Side-chain replacements in a minibinder against a Bacteroides glycosyltransferase

The target was a glycosyltransferase family 4 protein from Bacteroides thetaiotaomicron, possibly a single domain of it. The site comprised two largely hydrophobic strands and the loops and helices around them.

Target sequence: MCFEKGISKYIDFIGVSNQVENYLLRSDIFMLPSRDEGFPISILEAMRAGLPIISTNIAGIPEMVFSGINGIVISPCLEDIYDILCHIESYNWSAMGKLSYELYQQKFTLDSMIESYANILNAI

The 68-residue starting binder paired its first strand with both target strands and laid its third helix alongside.

Starting sequence: PPTGRRIVVQQLFPPGSSPKGREAARAAGYEFSPEYDARLAEALKNPRLRDEYDFQLEVEDIVLDIFN

Computed backbone of the complex, before any changes:
């Protein structure tokens, strides 16, 4: 068997109404295992915090999370959730987190859009 | 398997509706009220919300079994 019980100090469960910033700052991985097609603002917040993302492949998530790059995308089913968690140490989460932050800076902040435009002008 | 990493799991409902989930949420300082329980019971009359809630409970149990 690849799994055994851990200590709950490794996990924070939060709902959609929680203020996520304090949890993001103390976490190494953000997971959204929802089957809900709700708006994924929390994924953007996690990317800004430099976290790798474990998420389902629903709604707008494929525009933010690219499997193997800034996180891992799974099916919204219990088998895939179980499997990713059993093999959590199989991935370079730190490297994926850095890519989350880079993607956030490139695509989702006003400052990054302005800076990209300035870089184009300077290259002329 | 245990990890040196801390994972934050966001789900549709507040945590702790299963026995293991409630224990973990209380350790994190979350308190459950009779008002919340009554609102949850009313919401769960909706079959779609019942289905999402049942899925969340299964996810909570899986996570706690692996890491707790």
């Amino acid at each position: 068997m690849c799994f055994e019980k851990g200590i709950s100090k490794y996990i924070d469960f939060i709902g959609v109404s929680n203020q996520v910033e304090n949890y993001l700052l103390r976490s190494d991985i953000f997971m959204l295992p929802s089957r809900d097609e709700g708006f994924p603002i929390s994924i953007l917040e996690a990317m800004r915090a430099g976290l790798p993302i474990i998420s389902t492949n629903i709604a707008g998530i494929p525009e933010m999370v690219f499997s193997g790059i800034n996180g891992i995308v799974i099916s919204p089913c219990l088998e895939d959730i179980y499997d990713i968690l059993c093999h959590i140490e199989s991935y370079n989460w730190s490297a994926m987190g850095k890519l989350s932050y880079e993607l956030y800076q490139q695509k989702f902040t006003l400052d990054s859009m302005i800076e990209s435009y300035a870089n184009i002008l300077n290259a002329i | 398997p245990p990890t040196g990493r801390r994972i934050v799991v966001q789900q549709l409902f507040p945590p702790g509706s299963s026995p293991k989930g409630r224990e973990a949420a209380r350790a994190a300082g979350y308190e459950f009220s009779p008002e919340y329980d009554a609102r949850l019971a009313e919401a769960l009359k909706n079959p779609r919300l019942r289905d999402e809630y049942d899925f969340q409970l299964e996810v909570e149990d899986i996570v706690l079994d692996i890491f707790n």

All structures and binding effects described here were computed, and none was measured. Each mutant was made from, and compared with, the best design so far, called the parent sequence.

1. Pro15Ile replaced a binder loop residue that rested on target Phe13. Computed binding was essentially unchanged, and the parent sequence was kept. Isoleucine also reached target Phe3 and Ile7, but the extra hydrophobic contact brought no evident benefit.

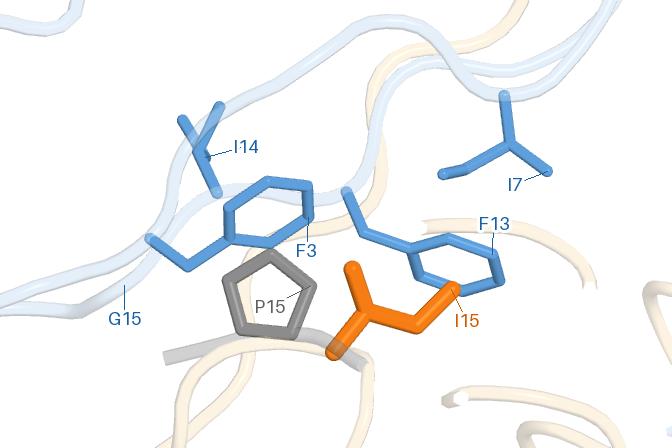
Pro15Ile, with the old side chain in gray, the new one in orange, and target residues including Phe3, Ile7 and Phe13 in blue. Here and below, any dashes link polar atoms that lie close in one sampled model; the text counts only contacts that most of the models share.

2. Ile66Arg altered a third-helix residue lying against target Tyr82, Leu85 and Cys86. The mutant matched the parent sequence in silico and was set aside. Arginine lost Tyr82 but kept the other contacts and hydrogen-bonded to the Leu85 backbone, so its long stem may have partly substituted for isoleucine.

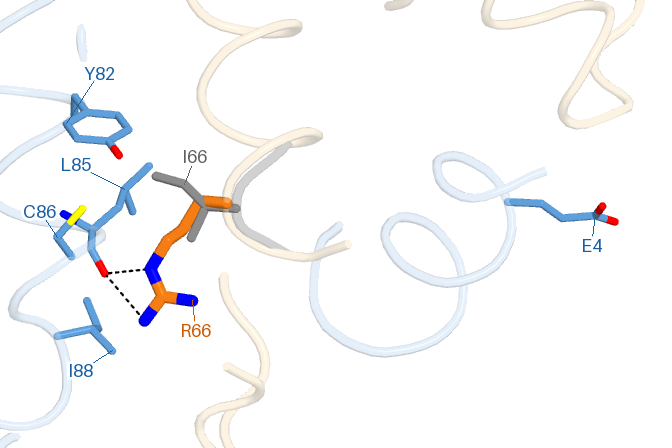
Ile66Arg beside target Tyr82, Leu85 and Cys86.

3. Glu60Asp shortened a third-helix side chain that touched target Phe13. No appreciable change in binding was predicted, and glutamate stayed. Aspartate only grazed the ring, suggesting that this contact contributed little.

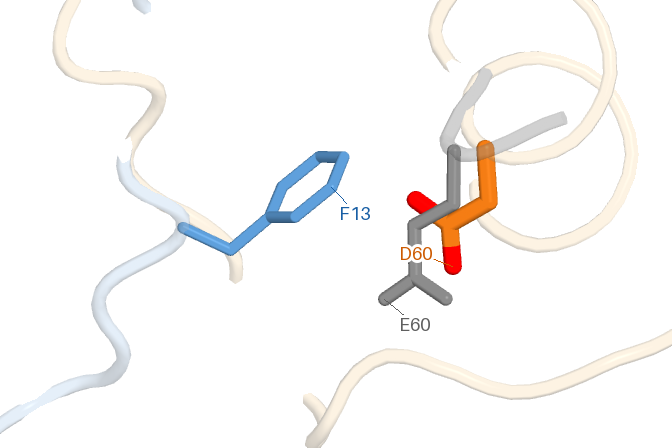
Glu60Asp with target Phe13.

4. Pro2Arg, Gln10Glu, Val63Ile and Leu64Asp were combined. Binder loop residue Pro2 had brushed target Glu89, and strand residue Gln10 had hydrogen-bonded to target Ser42 and the Gly15 backbone. In the third helix, Val63 had touched target Ile11 and Phe13, and Leu64 only the latter. Computed binding held level, and none was adopted. Arg2 bonded to target Tyr10 but approached the like-charged Lys9, while Glu10 kept the Ser42 bond and lost the one to Gly15. Ile63 added target Leu85, and Asp64 had no stable partner. Gains and losses may have cancelled.

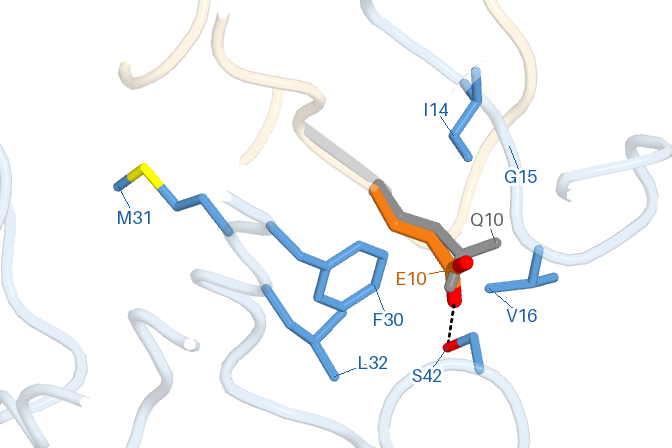
Gln10Glu among target Ile14, Gly15, Phe30, Leu32 and Ser42.

5. Pro15Thr put a small polar residue at the loop position touching target Phe13. The predicted effect was neutral, so proline remained. Threonine added target Phe3, but as with isoleucine, a wider contact here seemed to offer little.

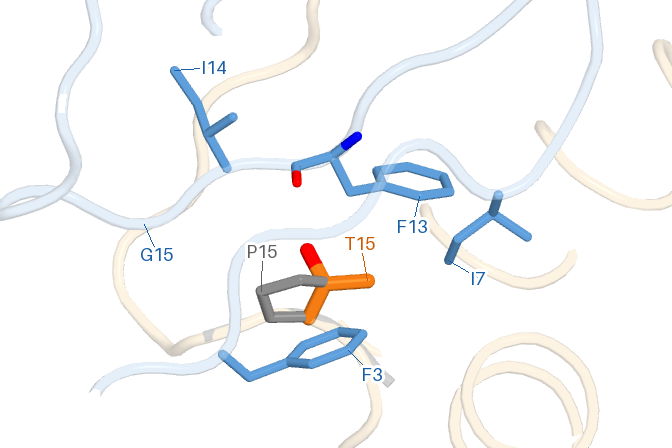
Pro15Thr near target Phe3, Ile7 and Phe13.

6. Glu52Asn changed a third-helix residue that leaned on target Arg35. Computed binding went up, and the mutant became the parent sequence. Asparagine hydrogen-bonded to target Ser34 and the Arg35 backbone and touched Asp36. A short neutral amide probably suited this polar loop better than a negative charge near its aspartate.

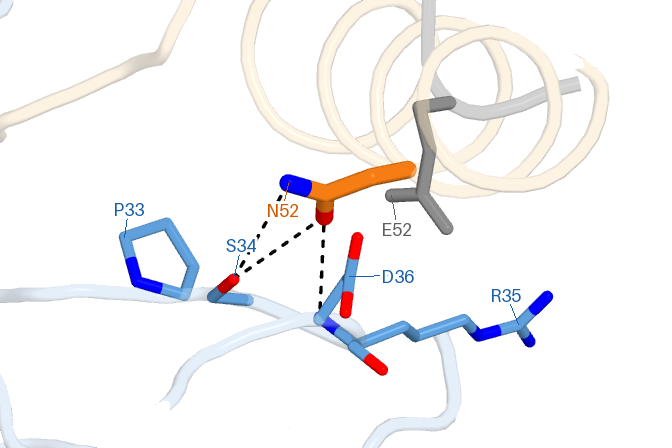
Glu52Asn with target Ser34, Arg35 and Asp36.

7. Gly4Arg added a long side chain to a binder loop position that scarcely reached target Asp28. It was expected neither to help nor to hurt, and was dropped. Arginine made only marginal contact with target Asp28 and Glu89, forming no salt bridge despite the complementary charges.

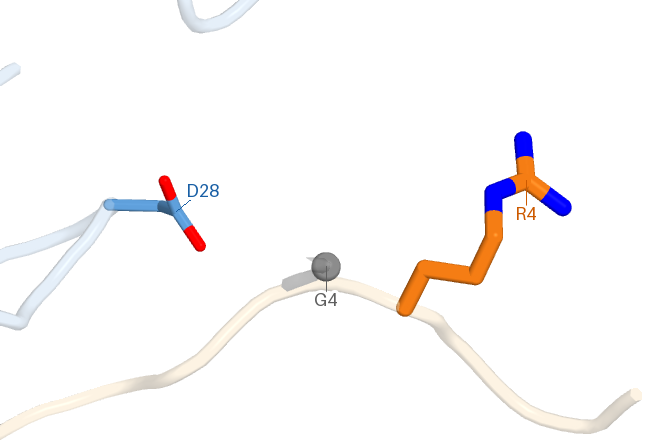
Gly4Arg near target Asp28.

8. Gln11Leu replaced a strand residue that touched target Phe13 and paired with the backbone of target Ile14. The mutant outperformed the parent sequence in silico and was carried forward. Leucine preserved both interactions and added target Pro33; a nonpolar side chain plausibly fitted better between the two nonpolar rings.

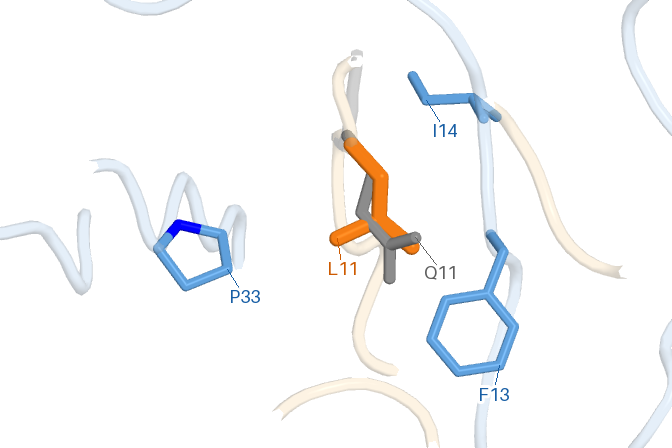
Gln11Leu with target Phe13, Ile14 and Pro33.

9. Thr3Ile, Arg5Lys, Val8Gln and Asn52Gln were made together. Binder loop residues Thr3 and Arg5 had held target Glu89 by a hydrogen bond and a salt bridge, respectively. Strand residue Val8 had touched target Ile14 and Phe30, among others, and Asn52 had bonded to target Ser34 and Arg35. Computed binding went down, and the set was discarded. The bonds to Glu89, Ser34 and Arg35 vanished, as did the contact of position 8 with Phe30. New hydrogen bonds, from Gln8 to target Asp12 and Ser27 and from Gln52 to target Asp36, apparently did not compensate, although no single replacement could be blamed.

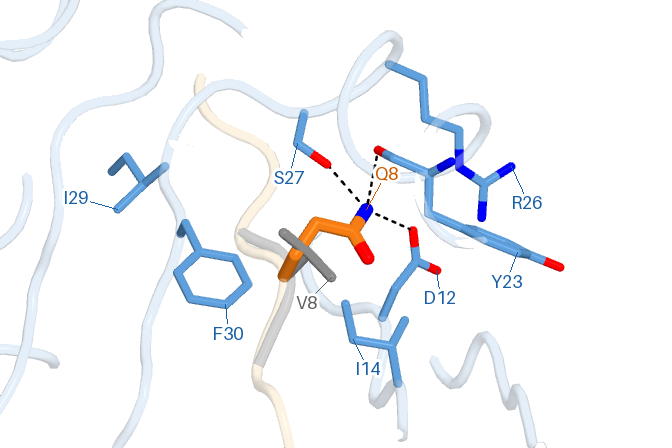
Val8Gln among target Asp12, Ile14, Tyr23, Ser27 and Phe30.

10. This mutant carried Arg5His and Ser17Leu in loops, and Phe55Tyr and Ile66Leu in the third helix. Arg5 had formed a salt bridge with target Glu89, and Ser17 had lacked a stable contact. Phe55 had sat among target residues including Pro33, Arg35, Leu78 and Ile81, and Ile66 against target Tyr82, Leu85 and Cys86. The combination was predicted to boost binding, and all four entered the parent sequence. His5 hydrogen-bonded to Glu89, Leu17 stayed off the interface, Tyr55 bonded to the Pro33 backbone, and Leu66 kept isoleucine's partners. Elsewhere, binder Ala28 gained target Gly6 and Ile7, while binder Leu11 lost Pro33. The tyrosine hydroxyl may have contributed, but its effect was not isolated.

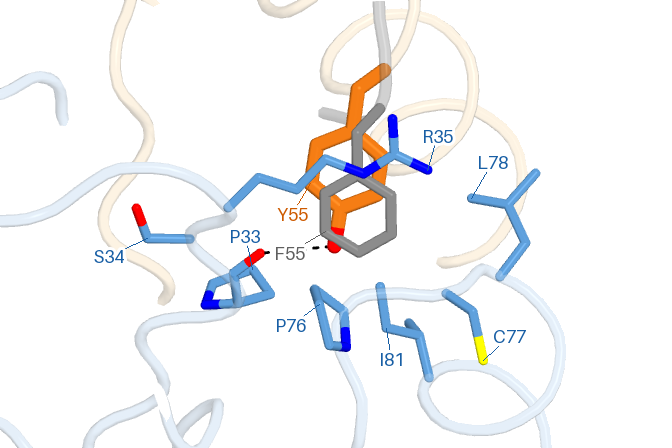
Phe55Tyr among target Pro33, Arg35, Pro76, Leu78 and Ile81.

11. Val63Met lengthened a third-helix side chain seated on target Ile11 and Phe13. Computed binding fell sharply, and valine was retained. Methionine also reached target Met31 and Leu85, but binder Ile7 lost target Ile11, binder Val59 lost target Ile81, and binder Tyr30 lost its hydrogen bond to the Phe13 backbone. Since isoleucine had been tolerated in mutant 4, the longer methionine probably crowded its neighbors.

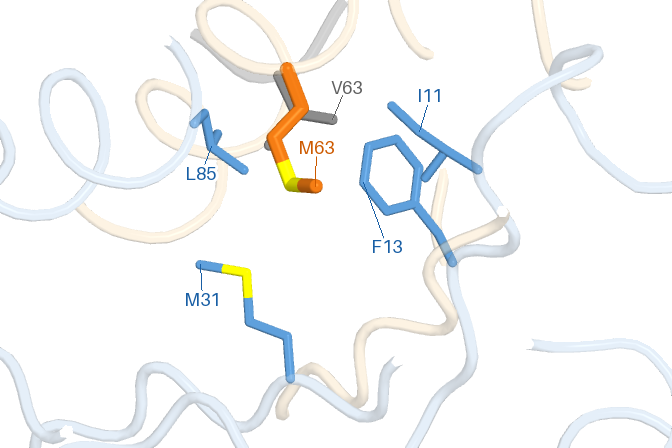
Val63Met with target Ile11, Phe13, Met31 and Leu85.

12. Ala24Val enlarged a first-helix residue that only skimmed target Ile7. The mutant underperformed in silico and was not kept. Valine made fuller contact with that isoleucine, but binder Ala28 lost target Gly6 and Ile7, and the bond from binder Tyr30 to target Phe13 disappeared. The added bulk may have shifted the helix.

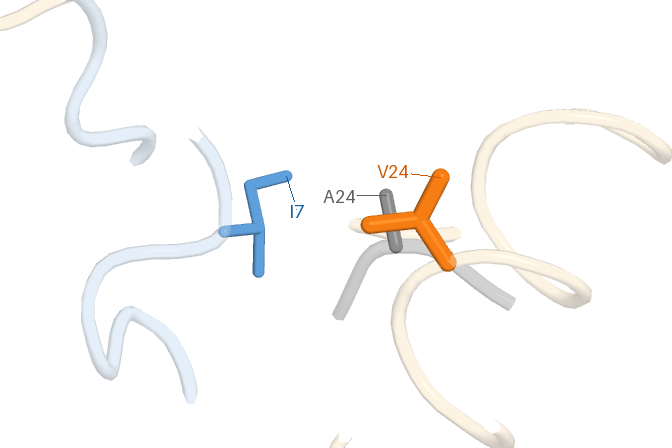
Ala24Val beside target Ile7.

13. Leu11Ile, Pro15Val, Ala28Val and Glu58Ser were introduced at once. Strand residue Leu11 and loop residue Pro15 had touched target Phe13; Ala28, in the first helix, had touched target Gly6 and Ile7; and Glu58, in the third, had touched target Leu78. The set was predicted to diminish binding greatly and was rejected. Ile11 kept Phe13 but lost a backbone bond to target Val16, Val15 and Val28 made no lasting contacts, and Ser58 still met Leu78. The β-branched side chains may have fitted poorly, though their individual effects were unresolved.

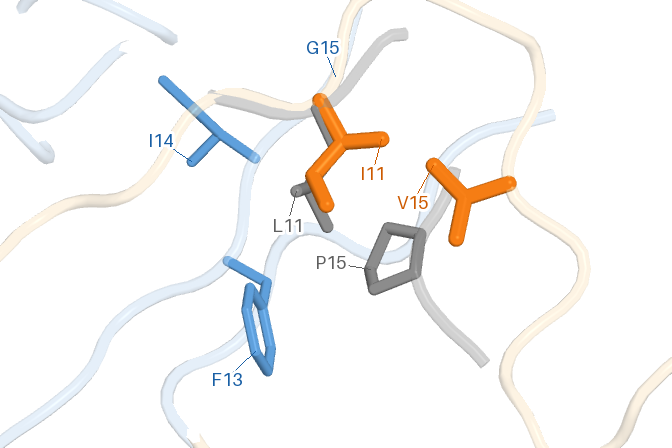
Leu11Ile and Pro15Val with target Phe13, Ile14 and Gly15.

14. Leu66Ala trimmed the third-helix residue covering target Tyr82, Leu85 and Cys86. This was expected to hurt binding, so leucine stayed. Alanine no longer reached Cys86, and binder Tyr55 lost target Leu78 and Ile81. Given that arginine had been tolerated here, side-chain size seemed to matter more than strict hydrophobicity.

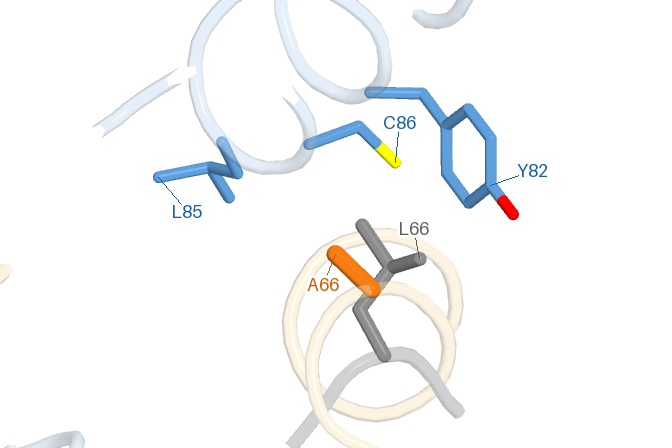
Leu66Ala against target Tyr82, Leu85 and Cys86.

15. Gln10Leu replaced the strand residue that lay on target Ile14, Phe30 and Leu32 and hydrogen-bonded to target Ser42 and the Gly15 backbone. Computed binding declined, leaving the parent sequence in place. Leucine spread onto target Gly15, Val16 and Phe39 but could form neither side-chain bond, suggesting that polar anchoring was worth more than broader packing.

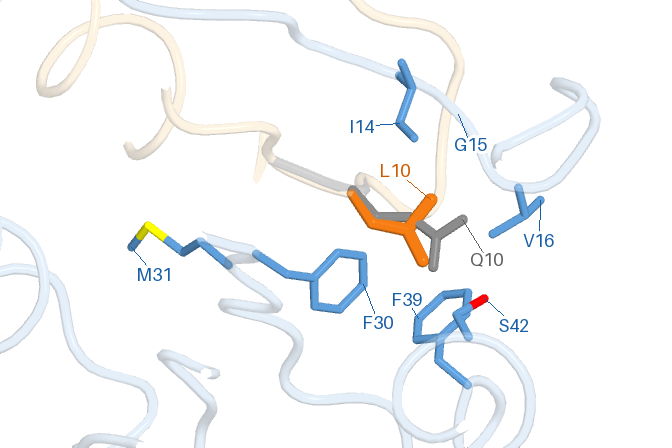
Gln10Leu among target Gly15, Val16, Phe30, Phe39 and Ser42.

16. Gln10Gly removed the same side chain, which had linked target Gly15 and Ser42. In silico, the mutant underperformed, and glutamine was retained. Only the backbone pairing with target Met31 survived. Both leucine and glycine lacked the Ser42 bond that the tolerated glutamate of mutant 4 had kept, which pointed to that bond as a likely contributor.

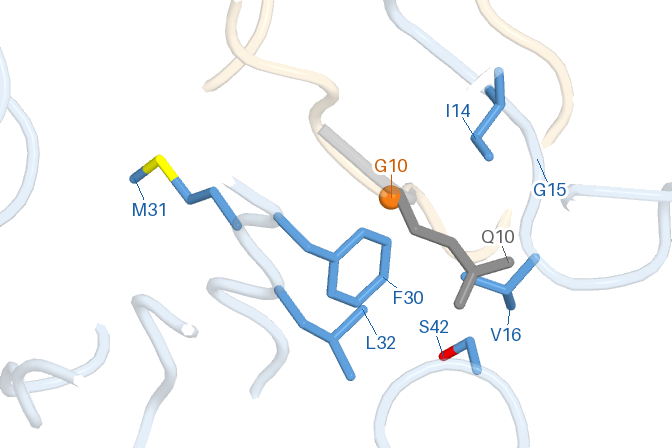
Gln10Gly with target Gly15, Phe30, Met31 and Ser42.

17. Pro15Ile was made in the current parent sequence, where the loop proline still rested on target Phe13. It was predicted to diminish binding and was not adopted. Isoleucine touched target Ile7 and Phe13, while binder Ala28 lost target Gly6, binder Val59 lost target Ile81, and binder Tyr30 lost its Phe13 bond. The replacement had been neutral in mutant 1, so it may have disturbed contacts established since then.

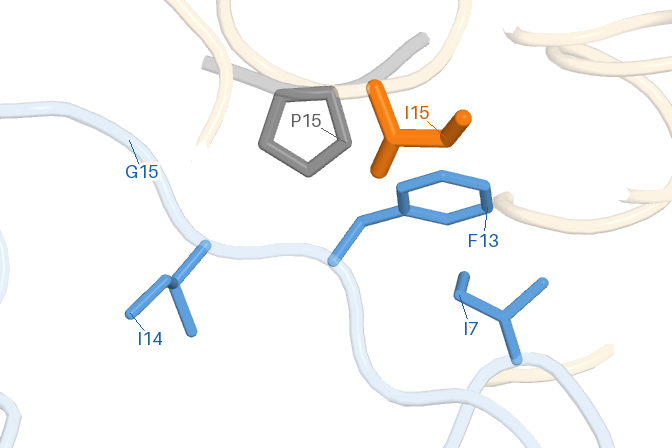
Pro15Ile near target Ile7, Phe13, Ile14 and Gly15.

The best design overall was mutant 10, which carried Arg5His, Gln11Leu, Ser17Leu, Glu52Asn, Phe55Tyr and Ile66Leu. It far outperformed the starting design in silico, and its interface was predicted with confidence.

Final sequence: PPTGHRIVVQLLFPPGLSPKGREAARAAGYEFSPEYDARLAEALKNPRLRDNYDYQLEVEDIVLDLFN

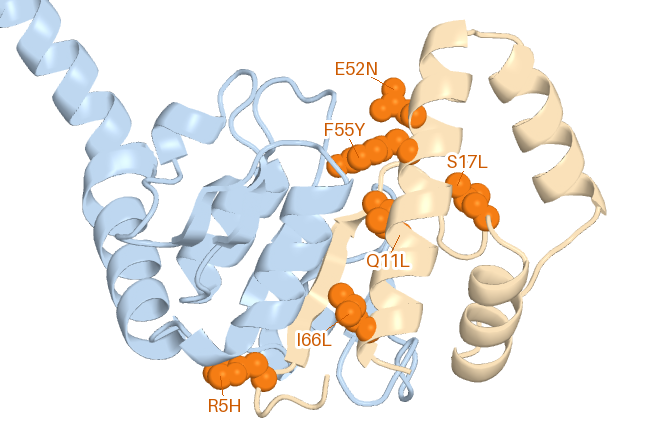
The final complex, with the target in pale blue, the binder in pale orange, and side chains that differ from the start as orange spheres.

The predictions favored a binder whose residues 6 to 11 paired with both target strands, with hydrophobic side chains at 7, 8 and 9 and leucine at 11. Position 10 was best served by a polar residue able to reach target Ser42, and position 52 by asparagine facing target Ser34 to Asp36. The preferred third helix also carried an aromatic ring at 55, a compact hydrophobic residue at 63, and a side chain at 66 long enough to reach target Cys86. Polar residues at binder positions 3 and 5 engaged target Glu89, although their value was not tested separately.

The predictions disfavored leucine or glycine at binder position 10, methionine at 63, alanine at 66, valine at 24 and, in the improved design, isoleucine at 15. Added contact was no guarantee of better computed binding, particularly when binder Ala28 or Tyr30 lost contacts in exchange.